Side-chain choices in a minibinder for cytidine deaminase

The surface of cytidine deaminase that this binder covers is built mostly from loops, with smaller contributions from helices and strands. It presents exposed backbone groups that can form hydrogen bonds, interspersed with nonpolar side chains and a few charged ones. The binder, a helical protein of 76 residues, lays its first two helices across this surface.

Target sequence: MDEQVKSKLLEAAAQALENAYSPYSGISVAAAVMDDRGRIFSGVNVENASLGLTICAERNAIARAVADGAKSIEAVLIISSIGAIPPCGACRQVIAEFAMPETPILLAFEGKIIEERTLGELLPDAFKLNRDKGRS

Starting binder sequence: SSEFDRRMRAVERNIDRIIRNMRENGELDANDPDGARAYQHLQRIIYMLRYYGIDDPAFIERVRRVIDERVEAALQ

Backbone model:
């Protein structure tokens, strides 16, 4: 992946991170996604008093991208206040709805990308309807 | 590992910040002598760590011990 794209994703997510809503745990997470047209959308985690209703940063970023007409997600960057956090299982499945197994997932902490993975490494058999389970 | 240590330090800073905020808001005082309110609040960290897939038992056990130590210190 182009270093300029990585830098734009990191900047967008890092800027969004200060707006994370985490009054219950204090764990802040932000994400930035790039769509099929090279546009970048950010999102933050939004905690709820019923903690299971928390919406993760990745889902918020993807929902924003899709609402603006994105047809696919070509890259995801996640930054958090507690180090490199891969997407949770639910978020991996949401990413897999719009992204191919080779899609880069970048993990960042304190202004730096510290790990690069692929969606296929994180979710090798994504759930799919009306066909056999996907493979990575 | 260095990722374990790095993450633990970040979580410890978060715990310390939460305790400071609770003290400033009057939520840590002699009226909570067993620290039940503080402990309940800080358990949300463990819930959210697991929510984010950070559920290594050794890491969670270390976080639990830090929470216990910090709550006990706050009761002094």
């Amino acid at each position: 992946m182009d270093e300029q794209v990585k830098s734009k994703l990191l900047e967008a997510a890092a800027q969004a991170l200060e707006n994370a809503y985490s009054p219950y745990s204090g764990i802040s997470v932000a994400a930035a996604v790039m769509d099929d047209r090279g546009r970048i959308f950010s999102g933050v985690n939004v905690e709820n008093a019923s903690l299971g209703l928390t919406i993760c940063a990745e889902r918020n970023a993807i929902a924003r991208a899709v609402a603006d007409g994105a047809k696919s997600i070509e890259a995801v960057l996640i930054i958090s206040s507690i180090g490199a956090i891969p997407p949770c299982g639910a978020c991996r499945q949401v990413i897999a709805e719009f992204a191919m197994p080779e899609t880069p997932i970048l993990l960042a902490f304190e202004g730096k990308i510290i790990e690069e993975r692929t969606l296929g490494e994180l979710l090798p058999d994504a759930f799919k309807l009306n066909r056999d389970k996907g493979r990575s | 590992s260095s990722e374990f240590d790095r993450r633990m330090r970040a979580v410890e800073r978060n715990i310390d910040r939460i305790i400071r905020n609770m003290r400033e808001n009057g939520e840590l005082d002699a009226n909570d002598p067993d620290g039940a309110r503080a402990y309940q609040h800080l358990q949300r960290i463990i819930y959210m760590l697991r929510y984010y897939g950070i559920d290594d038992p050794a890491f969670i056990e270390r976080v639990r011990r830090v929470i216990d130590e910090r709550v006990e210190a706050a009761l002094q």

Every structure and outcome here is computed, and none rests on a binding measurement. Each mutant is made from the working design, meaning the best design so far, and is compared with it.

The mutation R7Y, in helix 1, is predicted to diminish binding. Binder Arg7 rests against target Ile82 and hydrogen bonds to the backbone of Ile82 and Ala84. Tyrosine touches target Ile82 and Ile85 but makes neither bond, and the salt bridge from binder Arg13 to target Glu110 also disappears. Nonpolar contact from the ring apparently cannot repay these losses, so Arg7 stays.

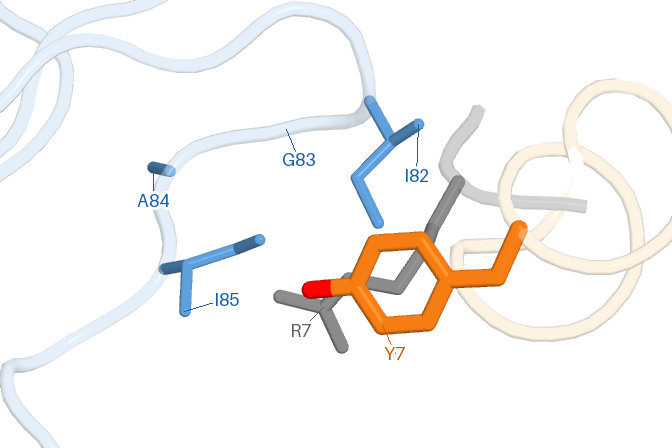
R7Y, with the old side chain in gray, the new one in orange, and target Ile82, Gly83, Ala84 and Ile85 in blue. Throughout, dashed lines are the polar contacts of just the one model drawn; only those that persist from model to model count as bonds in the text.

Further along helix 1, R17K leaves predicted binding about the same. Binder Arg17 only grazes target Gly26, and lysine keeps the positive charge without finding a lasting partner. There seems to be little to lose or gain in this exchange, and the working design keeps arginine.

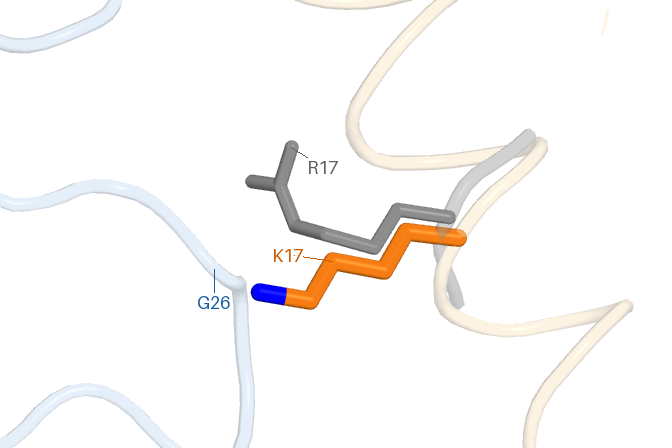
R17K beside target Gly26.

In helix 2, R44M gives a mutant that is inferior by the score. Methionine lies against target Tyr24 and Leu51, just as binder Arg44 does. Elsewhere, binder His41 gains a hydrogen bond to the backbone of target Tyr24, while binder Glu3 comes close to target Glu115. Repulsion between those negative charges might contribute, but the local contacts do not explain the result. The mutation is dropped.

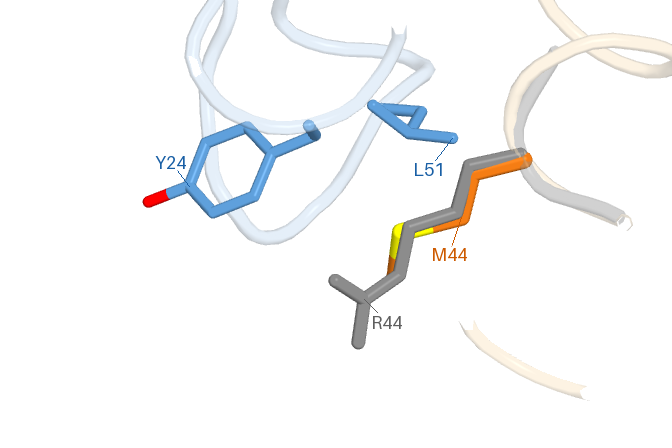
R44M beside target Tyr24 and Leu51.

L49V, also in helix 2, is predicted to diminish binding. Binder Leu49 makes a nonpolar contact with target Ile27. The mutant cannot be placed reliably on the target, so its contacts are unknown. Valine is shorter and less favorable in a helix, and either property could matter. Leucine is retained.

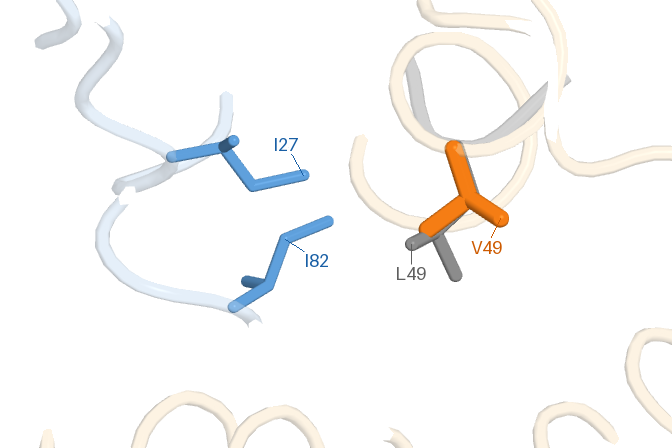
L49V with target Ile27 and Ile82.

The I54W mutant, altered in the loop after helix 2, is inferior by the score. Binder Ile54 touches target Ile85, and tryptophan reaches Ile82 as well. However, target Ile82 loses its backbone hydrogen bond from binder Arg7 and its contact with binder Val11, and the salt bridge of binder Arg13 breaks. The bulky ring may gain its contact by displacing helix 1, and it is not carried forward.

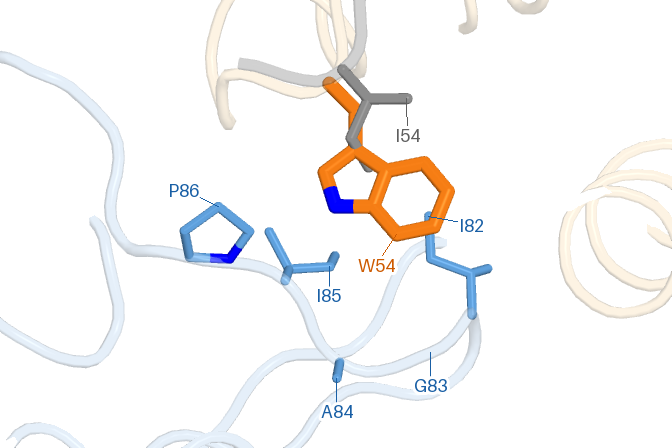
I54W beside the target loop from Ile82 to Pro86.

With N14R in helix 1, binding is predicted to diminish. Binder Asn14 sits against target Gly26 and hydrogen bonds to the backbone of target Ser25. No trustworthy arrangement of the complex emerges for the mutant, so it is only an inference that arginine is too long for a site so close to the target backbone. The working design is unchanged.

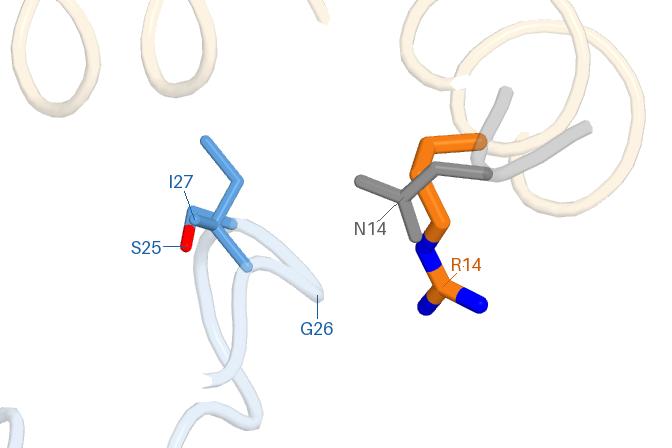
N14R with target Ser25, Gly26 and Ile27.

R44A, in helix 2, is predicted to boost binding. Alanine preserves the contacts with target Tyr24 and Leu51 and adds Ser25, while binder His41 settles against target Tyr24. Removing the charge is unlikely to be the whole reason, because methionine also removes it and fares worse. More plausibly, a small, helix-favoring side chain lets the helix fit closely against this loop. This mutant becomes the working design.

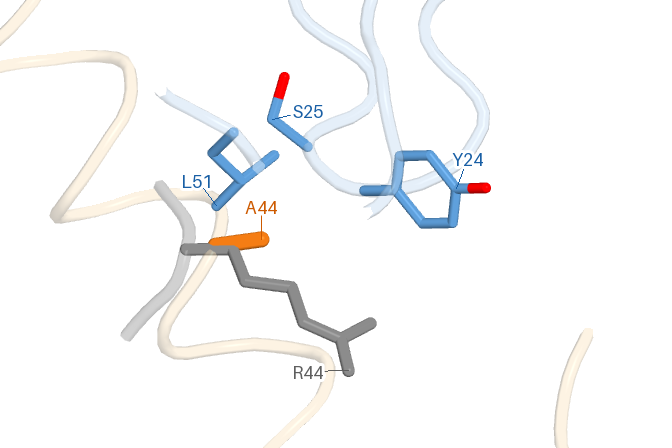
R44A beside target Tyr24, Ser25 and Leu51.

The helix 1 mutation R7M is about level with the working design by the score. Methionine gives up the hydrogen bonds of binder Arg7 to the backbone of target Ile82 and Ala84, and rests on Gly83 instead. Those bonds therefore seem dispensable in this design, and the earlier tyrosine result may owe something to the shape of a rigid ring. With no advantage to the change, Arg7 remains.

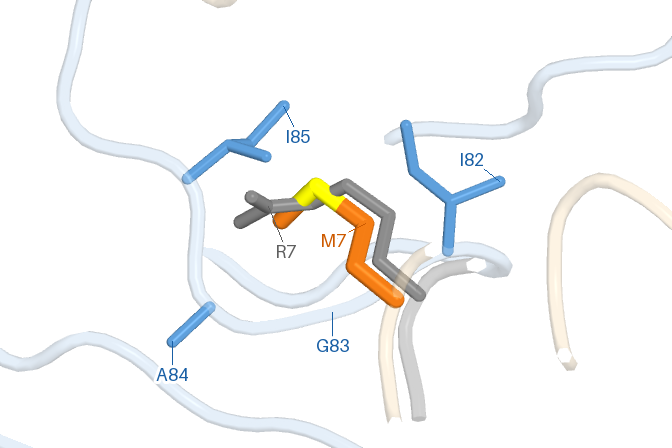
R7M beside target Ile82, Gly83, Ala84 and Ile85.

Made together in helix 1, A10Q and I18Y are predicted to diminish binding. Binder Gln10 keeps alanine's contact with target Ile82 and adds Phe109. Binder Tyr18 lies along target Tyr24, Ser25 and Gly26, which isoleucine hardly reaches, and hydrogen bonds to the backbone of Pro23 and Tyr24. Meanwhile binder Arg6, Arg7 and His41 lose their packing against target Phe109, Ile82 and Tyr24, respectively. The larger side chains may crowd their neighbors, although neither can be blamed alone. Both are discarded.

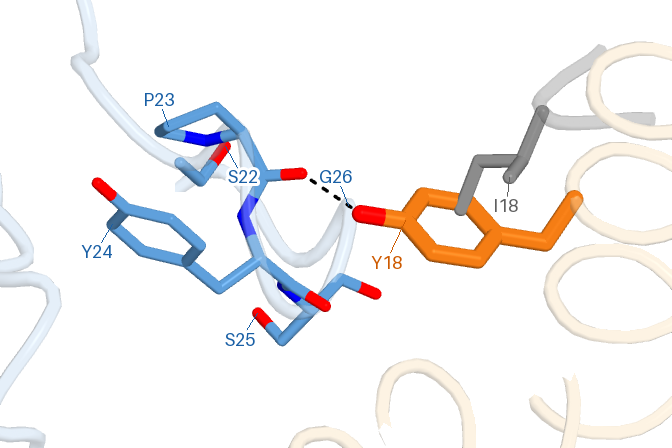
I18Y beside the target loop from Ser22 to Gly26.

R6V, near the start of helix 1, is superior by the score. Both arginine and valine contact target Phe109, but valine offers the aromatic ring a compact, uncharged surface with less flexibility to lose, which may explain the gain. Binder His41 also trades its packing on target Tyr24 for a hydrogen bond to that residue's backbone. Val6 joins Ala44 in the working design.

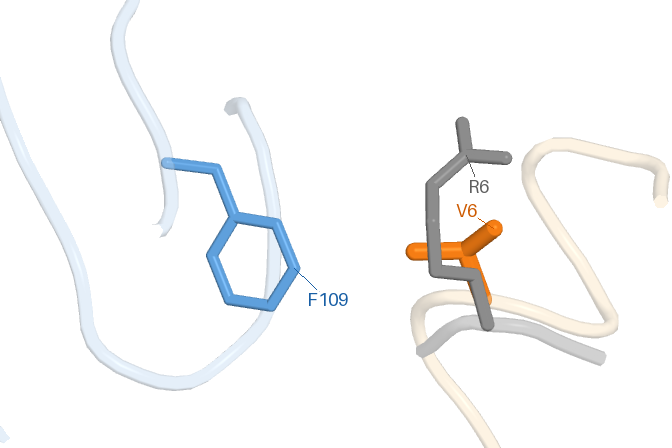
R6V beside target Phe109.

The helix 1 pair N14T and I18Q is predicted to boost binding. Binder Thr14 stays against target Gly26 but lacks asparagine's hydrogen bond to the backbone of target Ser25. Binder Gln18 turns a glancing contact into packing on target Ser25 and Gly26, plus a hydrogen bond to the backbone of Pro23. Binder His41 loses its bond to target Tyr24. A slender amide plausibly suits this exposed backbone, but the effects of the two mutations cannot be separated. Both enter the working design.

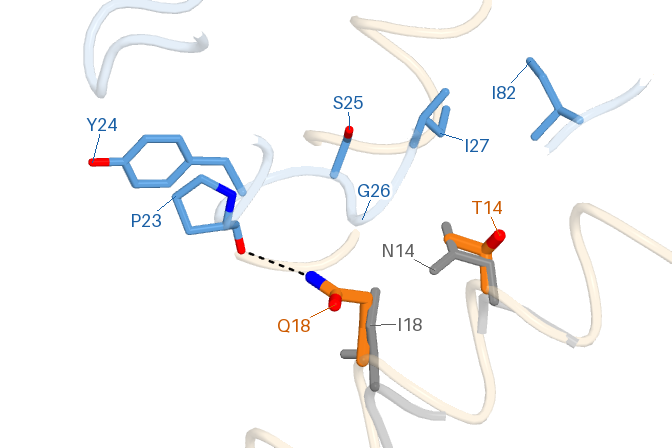
N14T and I18Q with target Pro23 through Ile27, and Ile82.

R7W, in helix 1, is far inferior by the score. Tryptophan merely brushes the target loop from Ile82 to Ala84 and Ile85, replacing neither the packing nor the hydrogen bonds of arginine. Binder Ala10 also loses target Phe109, and binder Val11 loses target Ile82. Taken with tyrosine and methionine, this suggests that the site accepts flexible chains and accommodates aromatic rings poorly. Arg7 is kept.

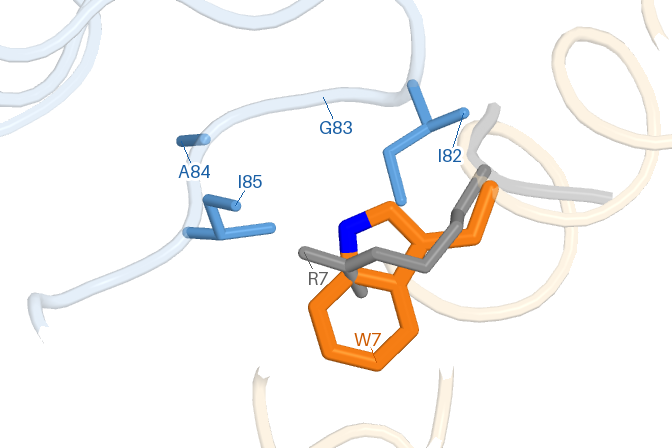
R7W beside target Ile82, Gly83, Ala84 and Ile85.

In helix 2, Y51W makes little difference to predicted binding. Binder Tyr51 contacts target Thr54 and Cys56, and hydrogen bonds to target Arg59 and the Thr54 backbone. Tryptophan loses those bonds and lies against target Gly52 and Thr54. Its broader ring may make up for the missing polar contacts, but the working design retains tyrosine.

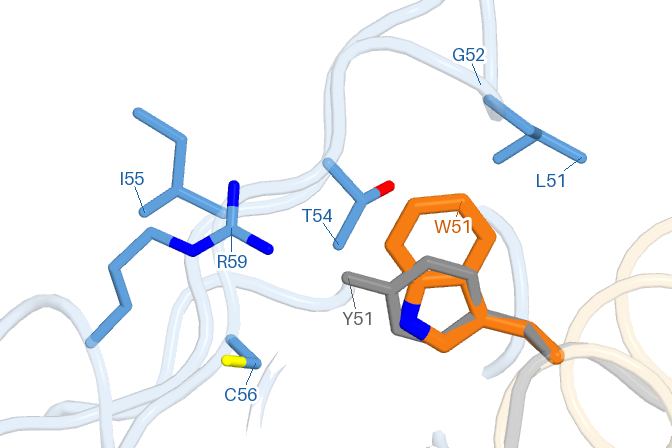
Y51W with target Leu51, Gly52, Thr54, Ile55, Cys56 and Arg59.

Combining H41R and Y52M in helix 2 is predicted to diminish binding. Binder His41 now hydrogen bonds to the backbone of target Pro23, whereas arginine only skims Tyr24. Binder Tyr52 spans target Ile27, Val29 and Ile85 and hydrogen bonds to Asn45, while methionine keeps just the Ile27 contact. Binder Gln18 also loses touch with target Gly26. Either mutation could account for the decline, and neither is adopted.

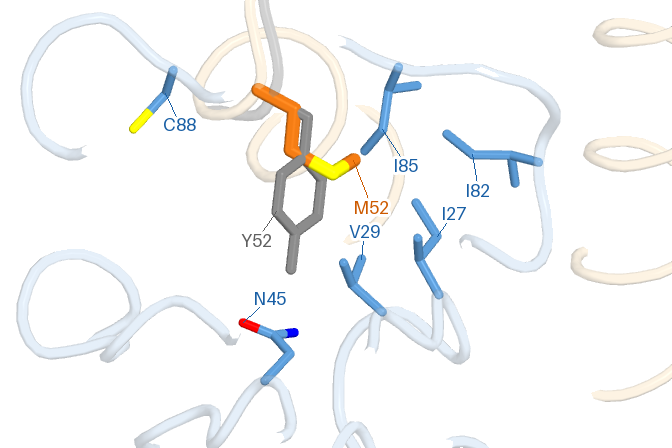
Y52M with target Ile27, Val29, Asn45, Ile82, Ile85 and Cys88.

E61A, in helix 3, leaves the score essentially unchanged. Neither glutamate nor alanine at this binder position has a persistent contact with the target, which fits the neutral result. Glu61 stays.

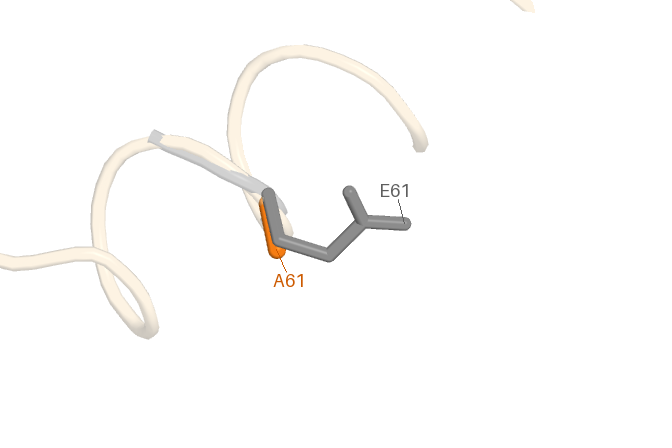
E61A, with no target residue near enough to be drawn.

The helix 1 mutant R13H is predicted to bind about as well as the working design. Histidine loses the salt bridge from binder Arg13 to target Glu110, and binder Tyr51 loses its hydrogen bond to target Arg59. Such surface interactions often contribute little because water competes for the same groups, which may be the case here. The mutation is not kept.

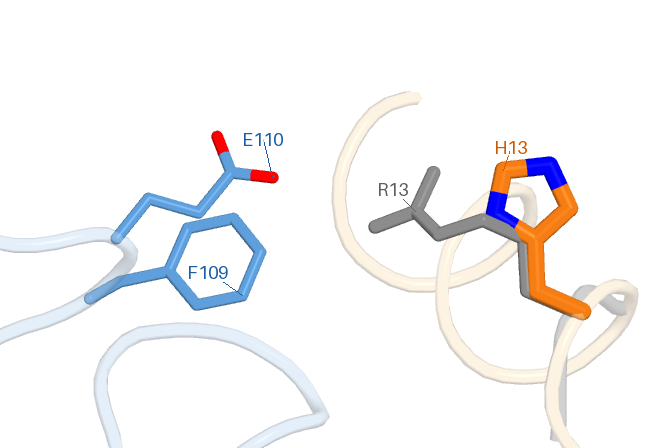
R13H beside target Phe109 and Glu110.

The best design overall carries R6V, N14T, I18Q and R44A. It is far superior to the starting binder by the score, and its interface is predicted with confidence.

Final binder sequence: SSEFDVRMRAVERTIDRQIRNMRENGELDANDPDGARAYQHLQAIIYMLRYYGIDDPAFIERVRRVIDERVEAALQ

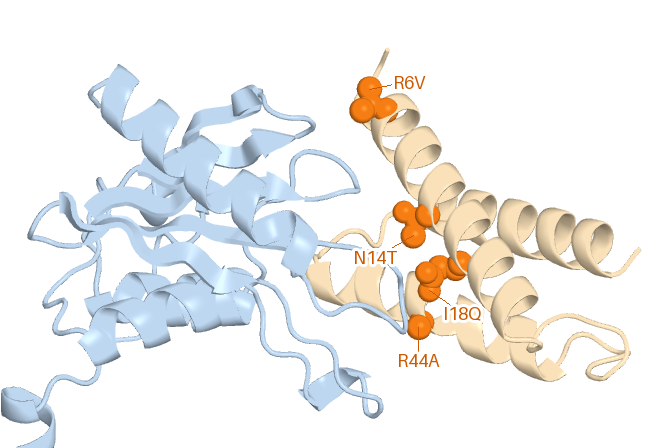
The final complex, with the target in pale blue, the binder in pale orange, and the side chains changed from the start as orange spheres.

Against this target, the predictions favor compact side chains where the binder's helices run close to the loops. These include Val6 on target Phe109, Ala10 and Val11 on target Ile82, and Ala44 on target Tyr24 and Ser25. Binder Thr14 and Gln18 are favored as a pair along the target backbone from Pro23 to Gly26, and binder position 7 suits a flexible chain such as arginine or methionine.

Helix 2 supplies the larger nonpolar contacts. Binder Leu49 and Tyr52 meet target Ile27, with the tyrosine also reaching Val29, Ile85 and Asn45, while binder position 51 accepts tyrosine or tryptophan over target Thr54. Binder Tyr47 and Met48 cover target Leu51, though no mutant tests them. The predictions disfavor aromatic rings at binder position 7, tryptophan at 54, arginine at 14, methionine at 44 and valine at 49, as well as the pairs Gln10 with Tyr18 and Arg41 with Met52. Overall, they appear to reward a close fit that preserves neighboring contacts more than added bulk or any single surface salt bridge.